The target is the metal binding domain of Ada from Bacteroidota: MIKHADIGSPSFTTSRKLKQMIDDQWVKYGGNAKLKIYGTLQCASGKRMKAMNRVFFSSEQEAVAHGFRPCGHCMRDAYLKWKTRKEIIPKP

The starting binder is an antibody Fv, with a heavy and a light chain: VH: DVQLVESGGGLVQPGGSRKLSCAASGFTFSSYEMHWVRQAPEMGLEWVAYITGSEGKAYYGDTVKGRFTISRDNPKNTLFLQMTSLRSEDTAMYYCARIGKSGGYGTYAFDYWGQGTSVTVSS VL: NIMLTQSPSSLAVSAGERVTMSCKSTQSSLDMWNEKPVFAWYQQKPGQSPKLLIYWASTRASGVPDRFTGSGSGTDFTLTINSVQPEDLAVYYCHQRDADITFGGGTKLEIK

This is the structural model for those sequences.
Amino acid sequence: MIKHADIGSPSFTTSRKLKQMIDDQWVKYGGNAKLKIYGTLQCASGKRMKAMNRVFFSSEQEAVAHGFRPCGHCMRDAYLKWKTRKEIIPKP
Amino acid sequence: DVQLVESGGGLVQPGGSRKLSCAASGFTFSSYEMHWVRQAPEMGLEWVAYITGSEGKAYYGDTVKGRFTISRDNPKNTLFLQMTSLRSEDTAMYYCARIGKSGGYGTYAFDYWGQGTSVTVSS
Amino acid sequence: NIMLTQSPSSLAVSAGERVTMSCKSTQSSLDMWNEKPVFAWYQQKPGQSPKLLIYWASTRASGVPDRFTGSGSGTDFTLTINSVQPEDLAVYYCHQRDADITFGGGTKLEIK
């Protein structure tokens, strides 16, 4: 889990560093550490999150391991699986 | 001006089929999530289905899953609802609705609605 | 499943009066990026389609008069009309969006 604040202070350099990490596939998901919700980087509301709550993950597995749930808006299929996982019988 | 115009409603027998259309104009149709919402006189508003703009992924309410299919033709700016195995409880006004944006980002609220098209399933 | 309960189911007031109506949700739904409730109010006048009044619980949609105010957070939301006008005769619906998409049963407002 990478905190946005740990990449650097708000600047063009920090934004460019984050874009490079995304382009290199080191960061694939974003999250809100206050709400414990993760979503896709393309989620339309992402630019409005407070930087102090913004975190990044390389995988869904990493996000889940930190106790994050999928966003119900941009990751509906993953969210529905998460919501009902106690009732799901494993498939081969 | 944003416009949504539904058509294709009418009287249908139980077990019958009907395809609704919604003609969209005044916006970049392919970039918007589109919904069908229905209103029975006694039930208020009920969400029916939606389809995403970019990936064309479709999702359905529990009462219509397996019987209805939402689709879109982006070149023709048209949203569709194919209804099959119609029941009397499907009798409603069917609205086409758009998810709005604020500052270029989705609000998940319906900012424009069509006038609706009426479907009556004879009992 | 997320349920929305609106109250009252109907009310009648005189023009110029202040009206308050309630919507309660069984679960909160927040936009993960701006942390605002994904919660809206719609007005439906007789014979018309619904019209968006309020989104994100308290943001007025374009062209909506200032007399309409949305408030609340968590699971408790309120629509207030500070000075009711004759043209406000309508049914008012609340709406929430997460994976579940649900509407309240409506509050019918009549003007005496």
């Amino acid at each position: 889990m990478i905190k946005h604040a740990d990449i650097g202070s708000p600047s063009f350099t920090t934004s460019r560093k984050l874009k490079q990490m995304i382009d290199d596939q080191w960061v694939k998901y974003g999250g809100n550490a206050k709400l414990k919700i993760y979503g896709t980087l393309q989620c339309a509301s992402g630019k409005r999150m407070k930087a102090m709550n913004r975190v990044f993950f390389s995988s869904e597995q990493e996000a889940v391991a930190h106790g994050f749930r999928p966003c119900g808006h941009c990751m509906r299929d993953a969210y529905l699986k998460w919501k009902t996982r106690k009732e799901i019988i494993p498939k081969p | 001006d944003v416009q949504l115009v539904e058509s294709g409603g009418g009287l249908v027998q139980p077990g019958g089929s009907r395809k609704l259309s919604c003609a969209a104009s005044g916006f970049t149709f392919s970039s918007y999530e589109m919904h069908w919402v229905r209103q029975a006189p006694e039930m208020g508003l009920e969400w029916v289905a939606y389809i995403t703009g970019s990936e064309g992924k479709a999702y359905y309410g529990d009462t219509v899953k397996g019987r209805f299919t939402i689709s879109r033709d982006n070149p023709k700016n048209t949203l569709f609802l194919q209804m099959t195995s119609l029941r009397s409880e499907d009798t409603a006004m069917y609205y086409c609705a758009r998810i709005g944006k604020s500052g270029g980002y989705g609000t998940y609220a319906f900012d424009y609605w069509g006038q609706g098209t009426s479907v009556t399933v004879s009992s | 499943n997320i349920m929305l309960t609106q109250s009252p189911s109907s009310l009648a007031v005189s023009a110029g009066e202040r009206v308050t109506m309630s919507c309660k949700s069984t679960q909160s739904s927040l936009d993960m990026w701006n942390e605002k409730p994904v919660f809206a109010w719609y007005q439906q006048k007789p014979g018309q389609s619904p019209k968006l009044l309020i989104y994100w619980a308290s943001t007025r949609a374009s062209g909506v008069p200032d007399r309409f105010t949305g408030s609340g957070s968590g699971t408790d939301f309120t629509l207030t009309i500070n000075s009711v006008q004759p043209e406000d005769l309508a049914v008012y619906y609340c709406h929430q969006r997460d994976a579940d998409i649900t509407f309240g049963g409506g509050t019918k407002l009549e003007i005496k």

The site is mostly loops and helices. The binder's CDR-L1 loop lies against target strand residues around Ile37 and nearby Cys43, Met49 and Cys71. CDR-H3 reaches target Ala44 and His73, while CDR-L3 and CDR-H2 meet the target's helical stretch from Arg76 to Lys83.

Every structure and outcome here is a computational prediction, with nothing measured. Binder residues are labelled heavy or light and numbered sequentially along each chain. Each trial is compared with the parent sequence, the best design up to that point.

## Trial 1: Light 29, 97 and 98

What do light S29H, R97L and D98Q do together?

Prediction: Predicted affinity is lower, so the parent sequence stays. In the parent, light Asp98 hydrogen-bonds to target Tyr79, the light Arg97 backbone bonds to target His73, and light Ser29 grazes that histidine. The variant has no reliable pose, and no single substitution can be blamed.

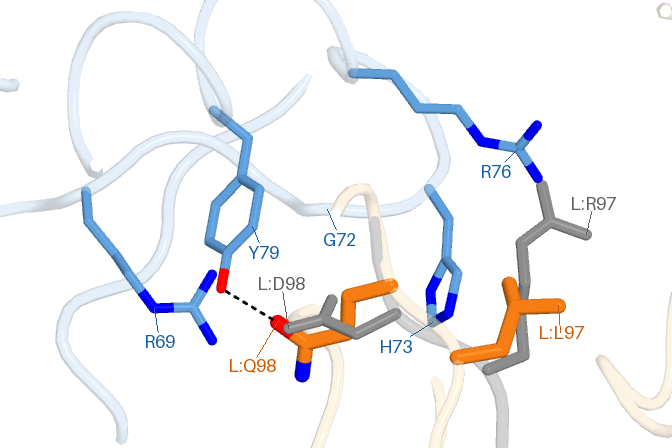
Light D98Q and R97L near target His73, Arg76 and Tyr79, with old side chains gray, new ones orange and target residues blue. In every panel, a dashed line is a polar contact in that particular model; a bond that most other predictions lack is treated as absent in the text.

## Trial 2: Heavy 105 and 107, light 32

How do heavy Y105I and T107A fare with light M32K?

Prediction: The set is predicted to weaken binding and is dropped. Heavy Tyr105 originally rests on target Ala44 and Ser45, while heavy Thr107 has no lasting contact. Light Met32 nestles among target Gly31, Ile37, Tyr38, Gly39 and Cys71. Burying a lysine's charge there could be costly, though the variant cannot be placed confidently enough to check.

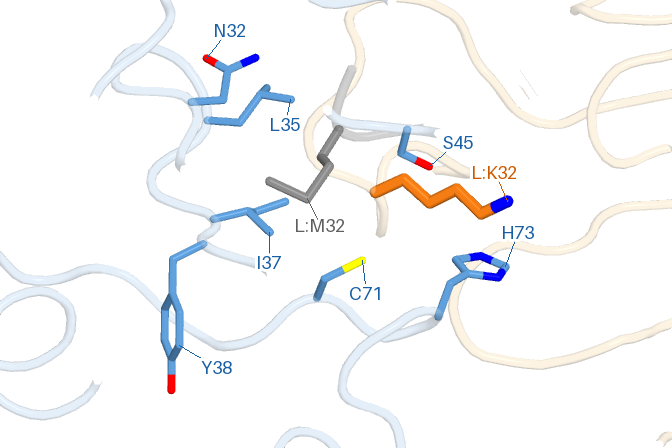
Light M32K with target Ile37, Tyr38 and Cys71.

## Trial 3: Heavy 106

What follows from heavy G106V?

Prediction: It scores above the parent sequence and replaces it. The glycine makes no steady contact, and the valine only brushes target Lys47. Next door, however, heavy Tyr105 gains a hydrogen bond to the backbone of target Arg48. Valine is less flexible than glycine, so it may help by steadying CDR-H3.

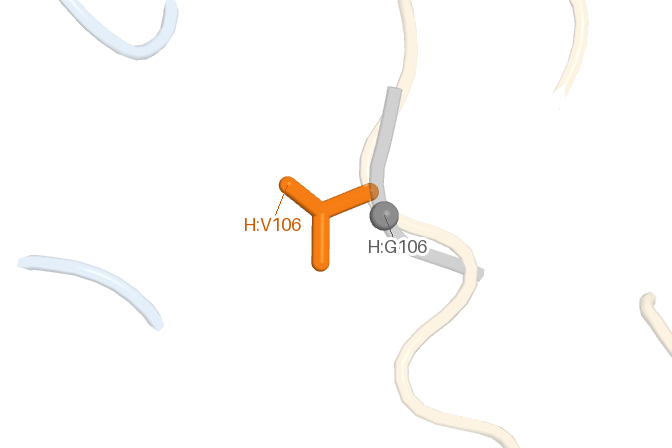
Heavy G106V, with no target residue close enough to draw.

## Trial 4: Heavy 59, light 30 and 97

What about heavy Y59Q with light L30T and R97N?

Prediction: By the model, this variant is less likely to bind, and it is set aside. In the parent, heavy Tyr59 lies against target Arg76 and Asp77, light Leu30 skims target Leu35 and His73, and light Arg97 bonds to that histidine through its backbone. Losing the tyrosine's broad ring may matter, but the new arrangement is uncertain.

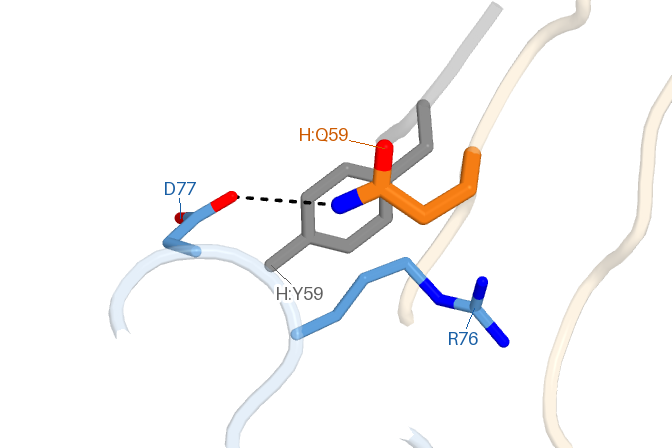
Heavy Y59Q beside target Arg76 and Asp77.

## Trial 5: Light 32

How does light M32F fare alone?

Prediction: It is predicted to diminish binding, so methionine stays. Light Met32 fits the patch around target Ile37 and makes a backbone hydrogen bond to target Asn32. No dependable pose emerges with phenylalanine. One possibility is that a rigid ring is hard to accommodate with bulky light Trp33 next door.

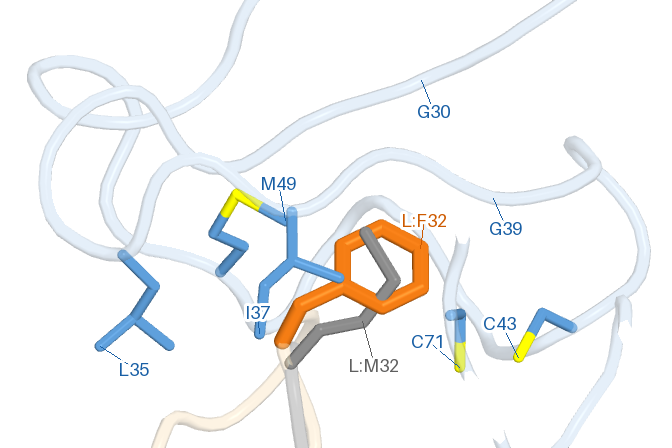
Light M32F among target Ile37, Cys43, Met49 and Cys71.

## Trial 6: Light 35

What does light E35Q change?

Prediction: The variant scores below the parent sequence, which stands. Light Glu35 forms a salt bridge with target Lys34 and a hydrogen bond to target Asn32. Glutamine has nearly the same shape but no charge, which suggests that the salt bridge matters, although the variant's own contacts are unresolved.

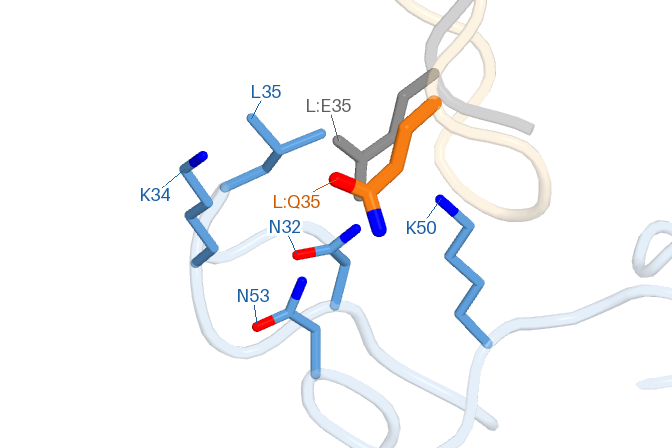
Light E35Q near target Asn32, Lys34 and Asn53.

## Trial 7: Light 33

What happens with light W33V?

Prediction: Predicted affinity is about the same, and the parent sequence is retained. Tryptophan covers target Gly30, Cys43, Ala44 and Met49, while the smaller valine meets Cys43, Arg48 and Met49. Light Met32 leaves target Gly31 and picks up Cys43, Ala44 and Met49, apparently compensating for the missing ring.

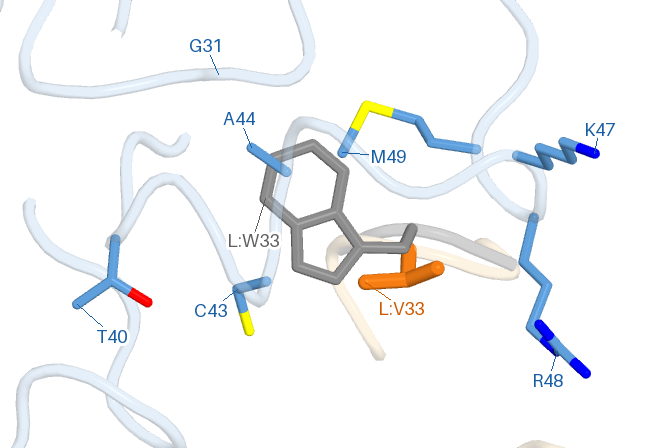
Light W33V with target Cys43, Ala44, Arg48 and Met49.

## Trial 8: Light 30

What does light L30T do by itself?

Prediction: It scores about level with the parent sequence and is not adopted. Leucine only grazes target Leu35 and His73, and threonine settles against Leu35. The decline in trial 4 therefore probably comes from the other substitutions or from their combination.

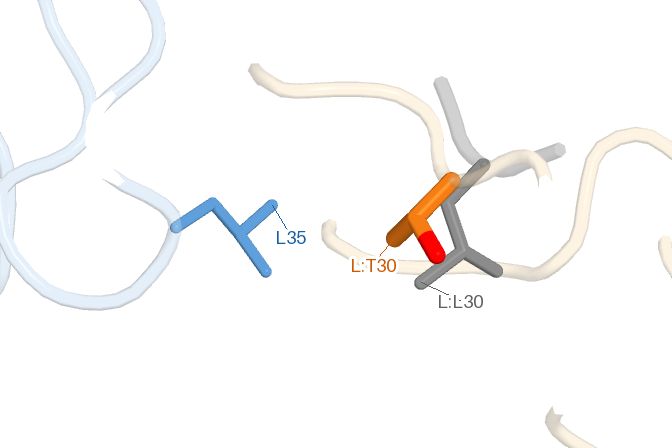
Light L30T next to target Leu35.

## Trial 9: Heavy 50 and 108, light 29

How do heavy Y50F and Y108N combine with light S29L?

Prediction: Binding is predicted to weaken, so none is kept. In the parent, heavy Tyr50 leans on target Arg76, and heavy Tyr108 on target His73, which light Ser29 also brushes. Asparagine would offer that histidine less surface than an aromatic ring, but without a trustworthy pose the cause remains open.

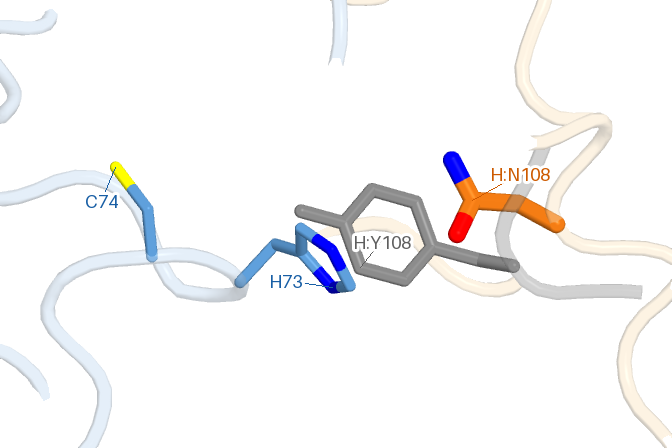
Heavy Y108N near target His73 and Cys74.

## Trial 10: Heavy 50, light 29 and 35

What comes of heavy Y50R with light S29L and E35Y?

Prediction: Predicted affinity is far lower, and the set is discarded. Tyrosine cannot reproduce light Glu35's salt bridge to target Lys34, and arginine at heavy 50 would bring a positive charge toward target Arg76. Light Ser29 has only a glancing contact to lose. Either charge change could contribute, though the model finds no convincing pose.

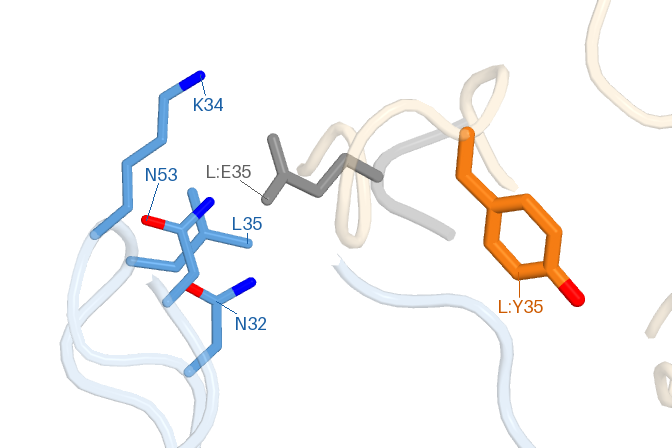
Light E35Y, laid onto the parent's pose, with target Asn32, Lys34 and Asn53.

## Trial 11: Light 98

What is the effect of light D98E?

Prediction: It is predicted to strengthen binding and joins the parent sequence. Aspartate hydrogen-bonds to target Tyr79. Glutamate forms a salt bridge with target Arg69, hydrogen-bonds to His73 and lies against Gly72 and Tyr79. Light Gln27 and Ser29 also gain hydrogen bonds, to target Tyr79 and His73 respectively. With the charge unchanged, the longer reach is the likely advantage.

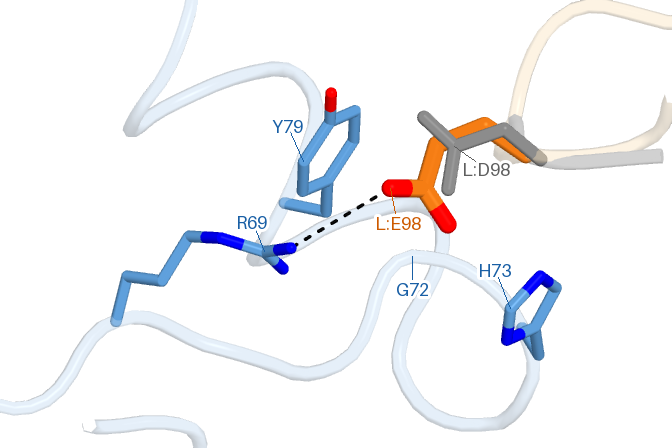
Light D98E among target Arg69, Gly72, His73 and Tyr79.

## Trial 12: Light 30, 32 and 33

What happens when light L30T, M32F and W33V come together?

Prediction: Predicted affinity is higher, and all three carry forward. Light Phe32 keeps methionine's contacts and extends to target Cys43, Ala44 and Met49, surface that light Trp33 covers in the parent. Light Val33 retains target Cys43 and Met49, and light Thr30 makes only faint contacts. Light Glu98 shifts its hydrogen bond from target His73 to the Gly72 backbone.

None of these substitutions helps alone. Plausibly the smaller valine makes room for the phenylalanine, although the parent has also gained light D98E since those trials.

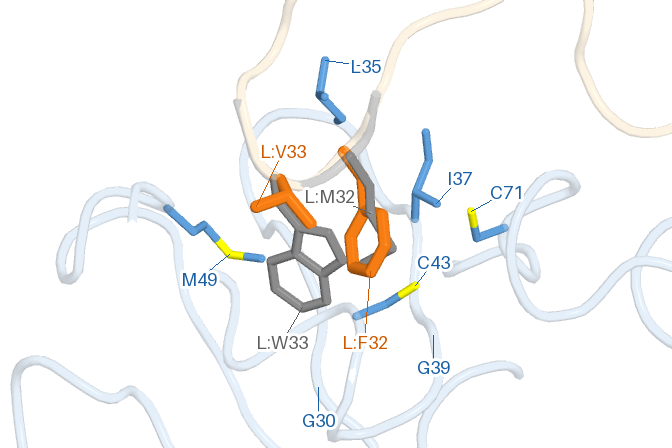
Light M32F and W33V with target Ile37, Cys43, Met49 and Cys71.

## Trial 13: Heavy 105 and 108, light 35

How do heavy Y105T and Y108T fare with light E35S?

Prediction: The variant scores far below the parent sequence and is dropped. In the parent, heavy Tyr105 lies along target Arg48 and bonds to its backbone, and heavy Tyr108 meets target His73. Light Glu35 pairs with target Lys34 and hydrogen-bonds to Asn32 and Asn53. Short, neutral side chains probably cannot replace these interactions, but the variant's pose is uncertain and the effects cannot be separated.

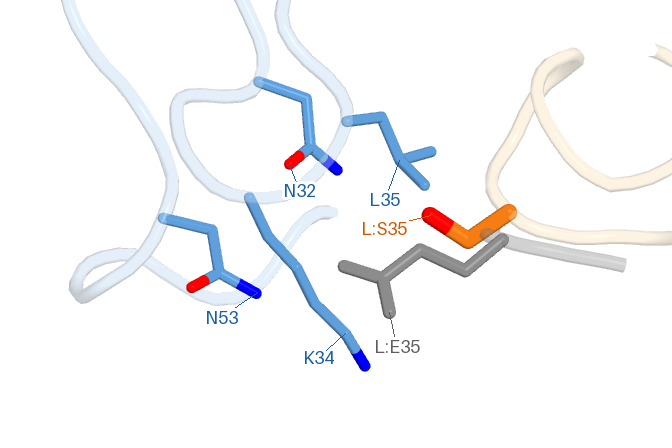
Light E35S, laid onto the parent's pose, near target Asn32, Lys34 and Asn53.

## Trial 14: Light 99

What does light A99V do?

Prediction: It is predicted to diminish binding sharply, so alanine stays. Both residues make a backbone hydrogen bond to target Arg76 and touch Arg76, Tyr79 and Leu80, with valine adding Gly72. Light Gln27 loses a hydrogen bond to target Lys83, and light Glu98 loses contact with target His73. These modest shifts do not explain so large a drop.

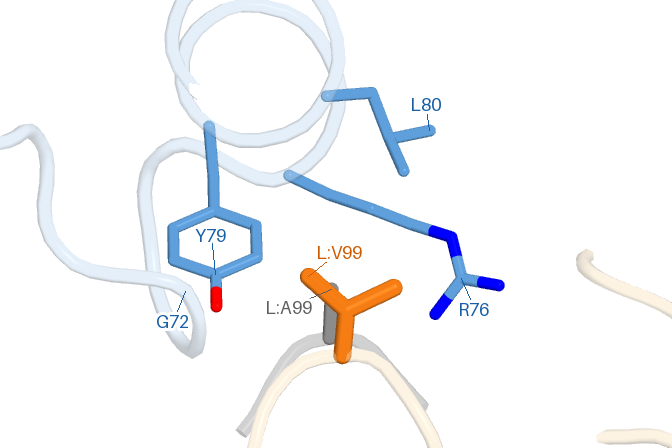
Light A99V beside target Gly72, Arg76, Tyr79 and Leu80.

## Trial 15: Light 39

How does light F39L compare?

Prediction: The model makes it less likely to bind, and the parent sequence stands. Neither side chain steadily touches the target. Yet light Ser29 and Val38 lose their contacts with target His73, and light Gln27 loses its bond to target Lys83. The phenylalanine may support CDR-L1 from behind.

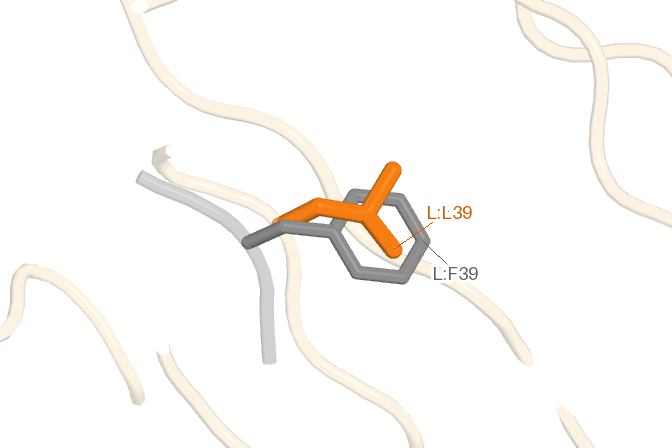
Light F39L, with no target residue near enough to show.

## Trial 16: Heavy 99 and 102, light 99

What results from heavy I99L and S102E with light A99V?

Prediction: The set is predicted to boost binding and is kept. Neither original heavy residue has a steady contact. Now heavy Glu102 forms a salt bridge and a backbone hydrogen bond with target Arg48, and heavy Leu99 grazes target His73. Light Val99 keeps the backbone bond to target Arg76 and the contact with Tyr79.

Heavy Glu33 and Tyr59 gain hydrogen bonds to target His73 and Asp77 respectively, while heavy Tyr50 leaves target Arg76, and heavy Tyr105 and light Gln27 lose hydrogen bonds. The new salt bridge is an appealing explanation, given how light A99V fares alone, but no variant isolates it.

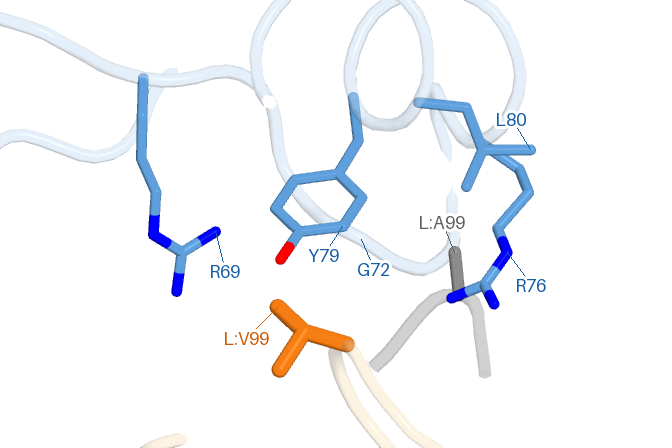
Light A99V with target Arg76, Tyr79 and Leu80.

## The best design

Trial 16 gives the best design overall, with predicted affinity far above the start and a confidently modelled interface. It carries heavy I99L, S102E and G106V, and light L30T, M32F, W33V, D98E and A99V.

Its sequence is: VH: DVQLVESGGGLVQPGGSRKLSCAASGFTFSSYEMHWVRQAPEMGLEWVAYITGSEGKAYYGDTVKGRFTISRDNPKNTLFLQMTSLRSEDTAMYYCARLGKEGGYVTYAFDYWGQGTSVTVSS VL: NIMLTQSPSSLAVSAGERVTMSCKSTQSSTDFVNEKPVFAWYQQKPGQSPKLLIYWASTRASGVPDRFTGSGSGTDFTLTINSVQPEDLAVYYCHQREVDITFGGGTKLEIK

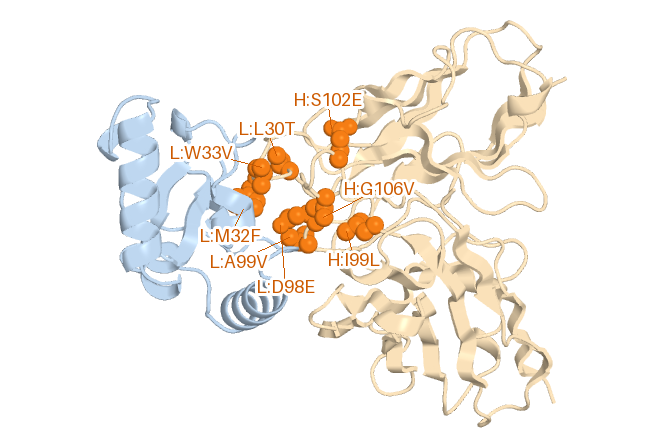
The final complex, with the target pale blue, the binder pale orange and side chains that differ from the start as orange spheres.

## What this target wants

The predictions favor acidic side chains facing the target's basic ones: light Glu35 at Lys34, light Glu98 at Arg69, light Asp100 at Lys83 and heavy Glu102 at Arg48. Single substitutions support the first two, while the others rest on modelled contacts.

They also favor a hydrophobic anchor at light 32, against target Ile37, Met49 and Cys71. Methionine serves, and phenylalanine is favored alongside the smaller light Val33 and Thr30. Valine is preferred to glycine at heavy 106. Tyrosines at heavy 59, 105 and 108 cover target Arg76, Arg48 and His73 respectively and look worth keeping, although they are only ever replaced in groups.

The predictions argue against neutralizing light 35, trimming light Phe39 and, more tentatively, putting a charge at light 32. They also warn against taking light M32F or A99V out of context, since each lowers predicted affinity alone yet belongs to a favored combination.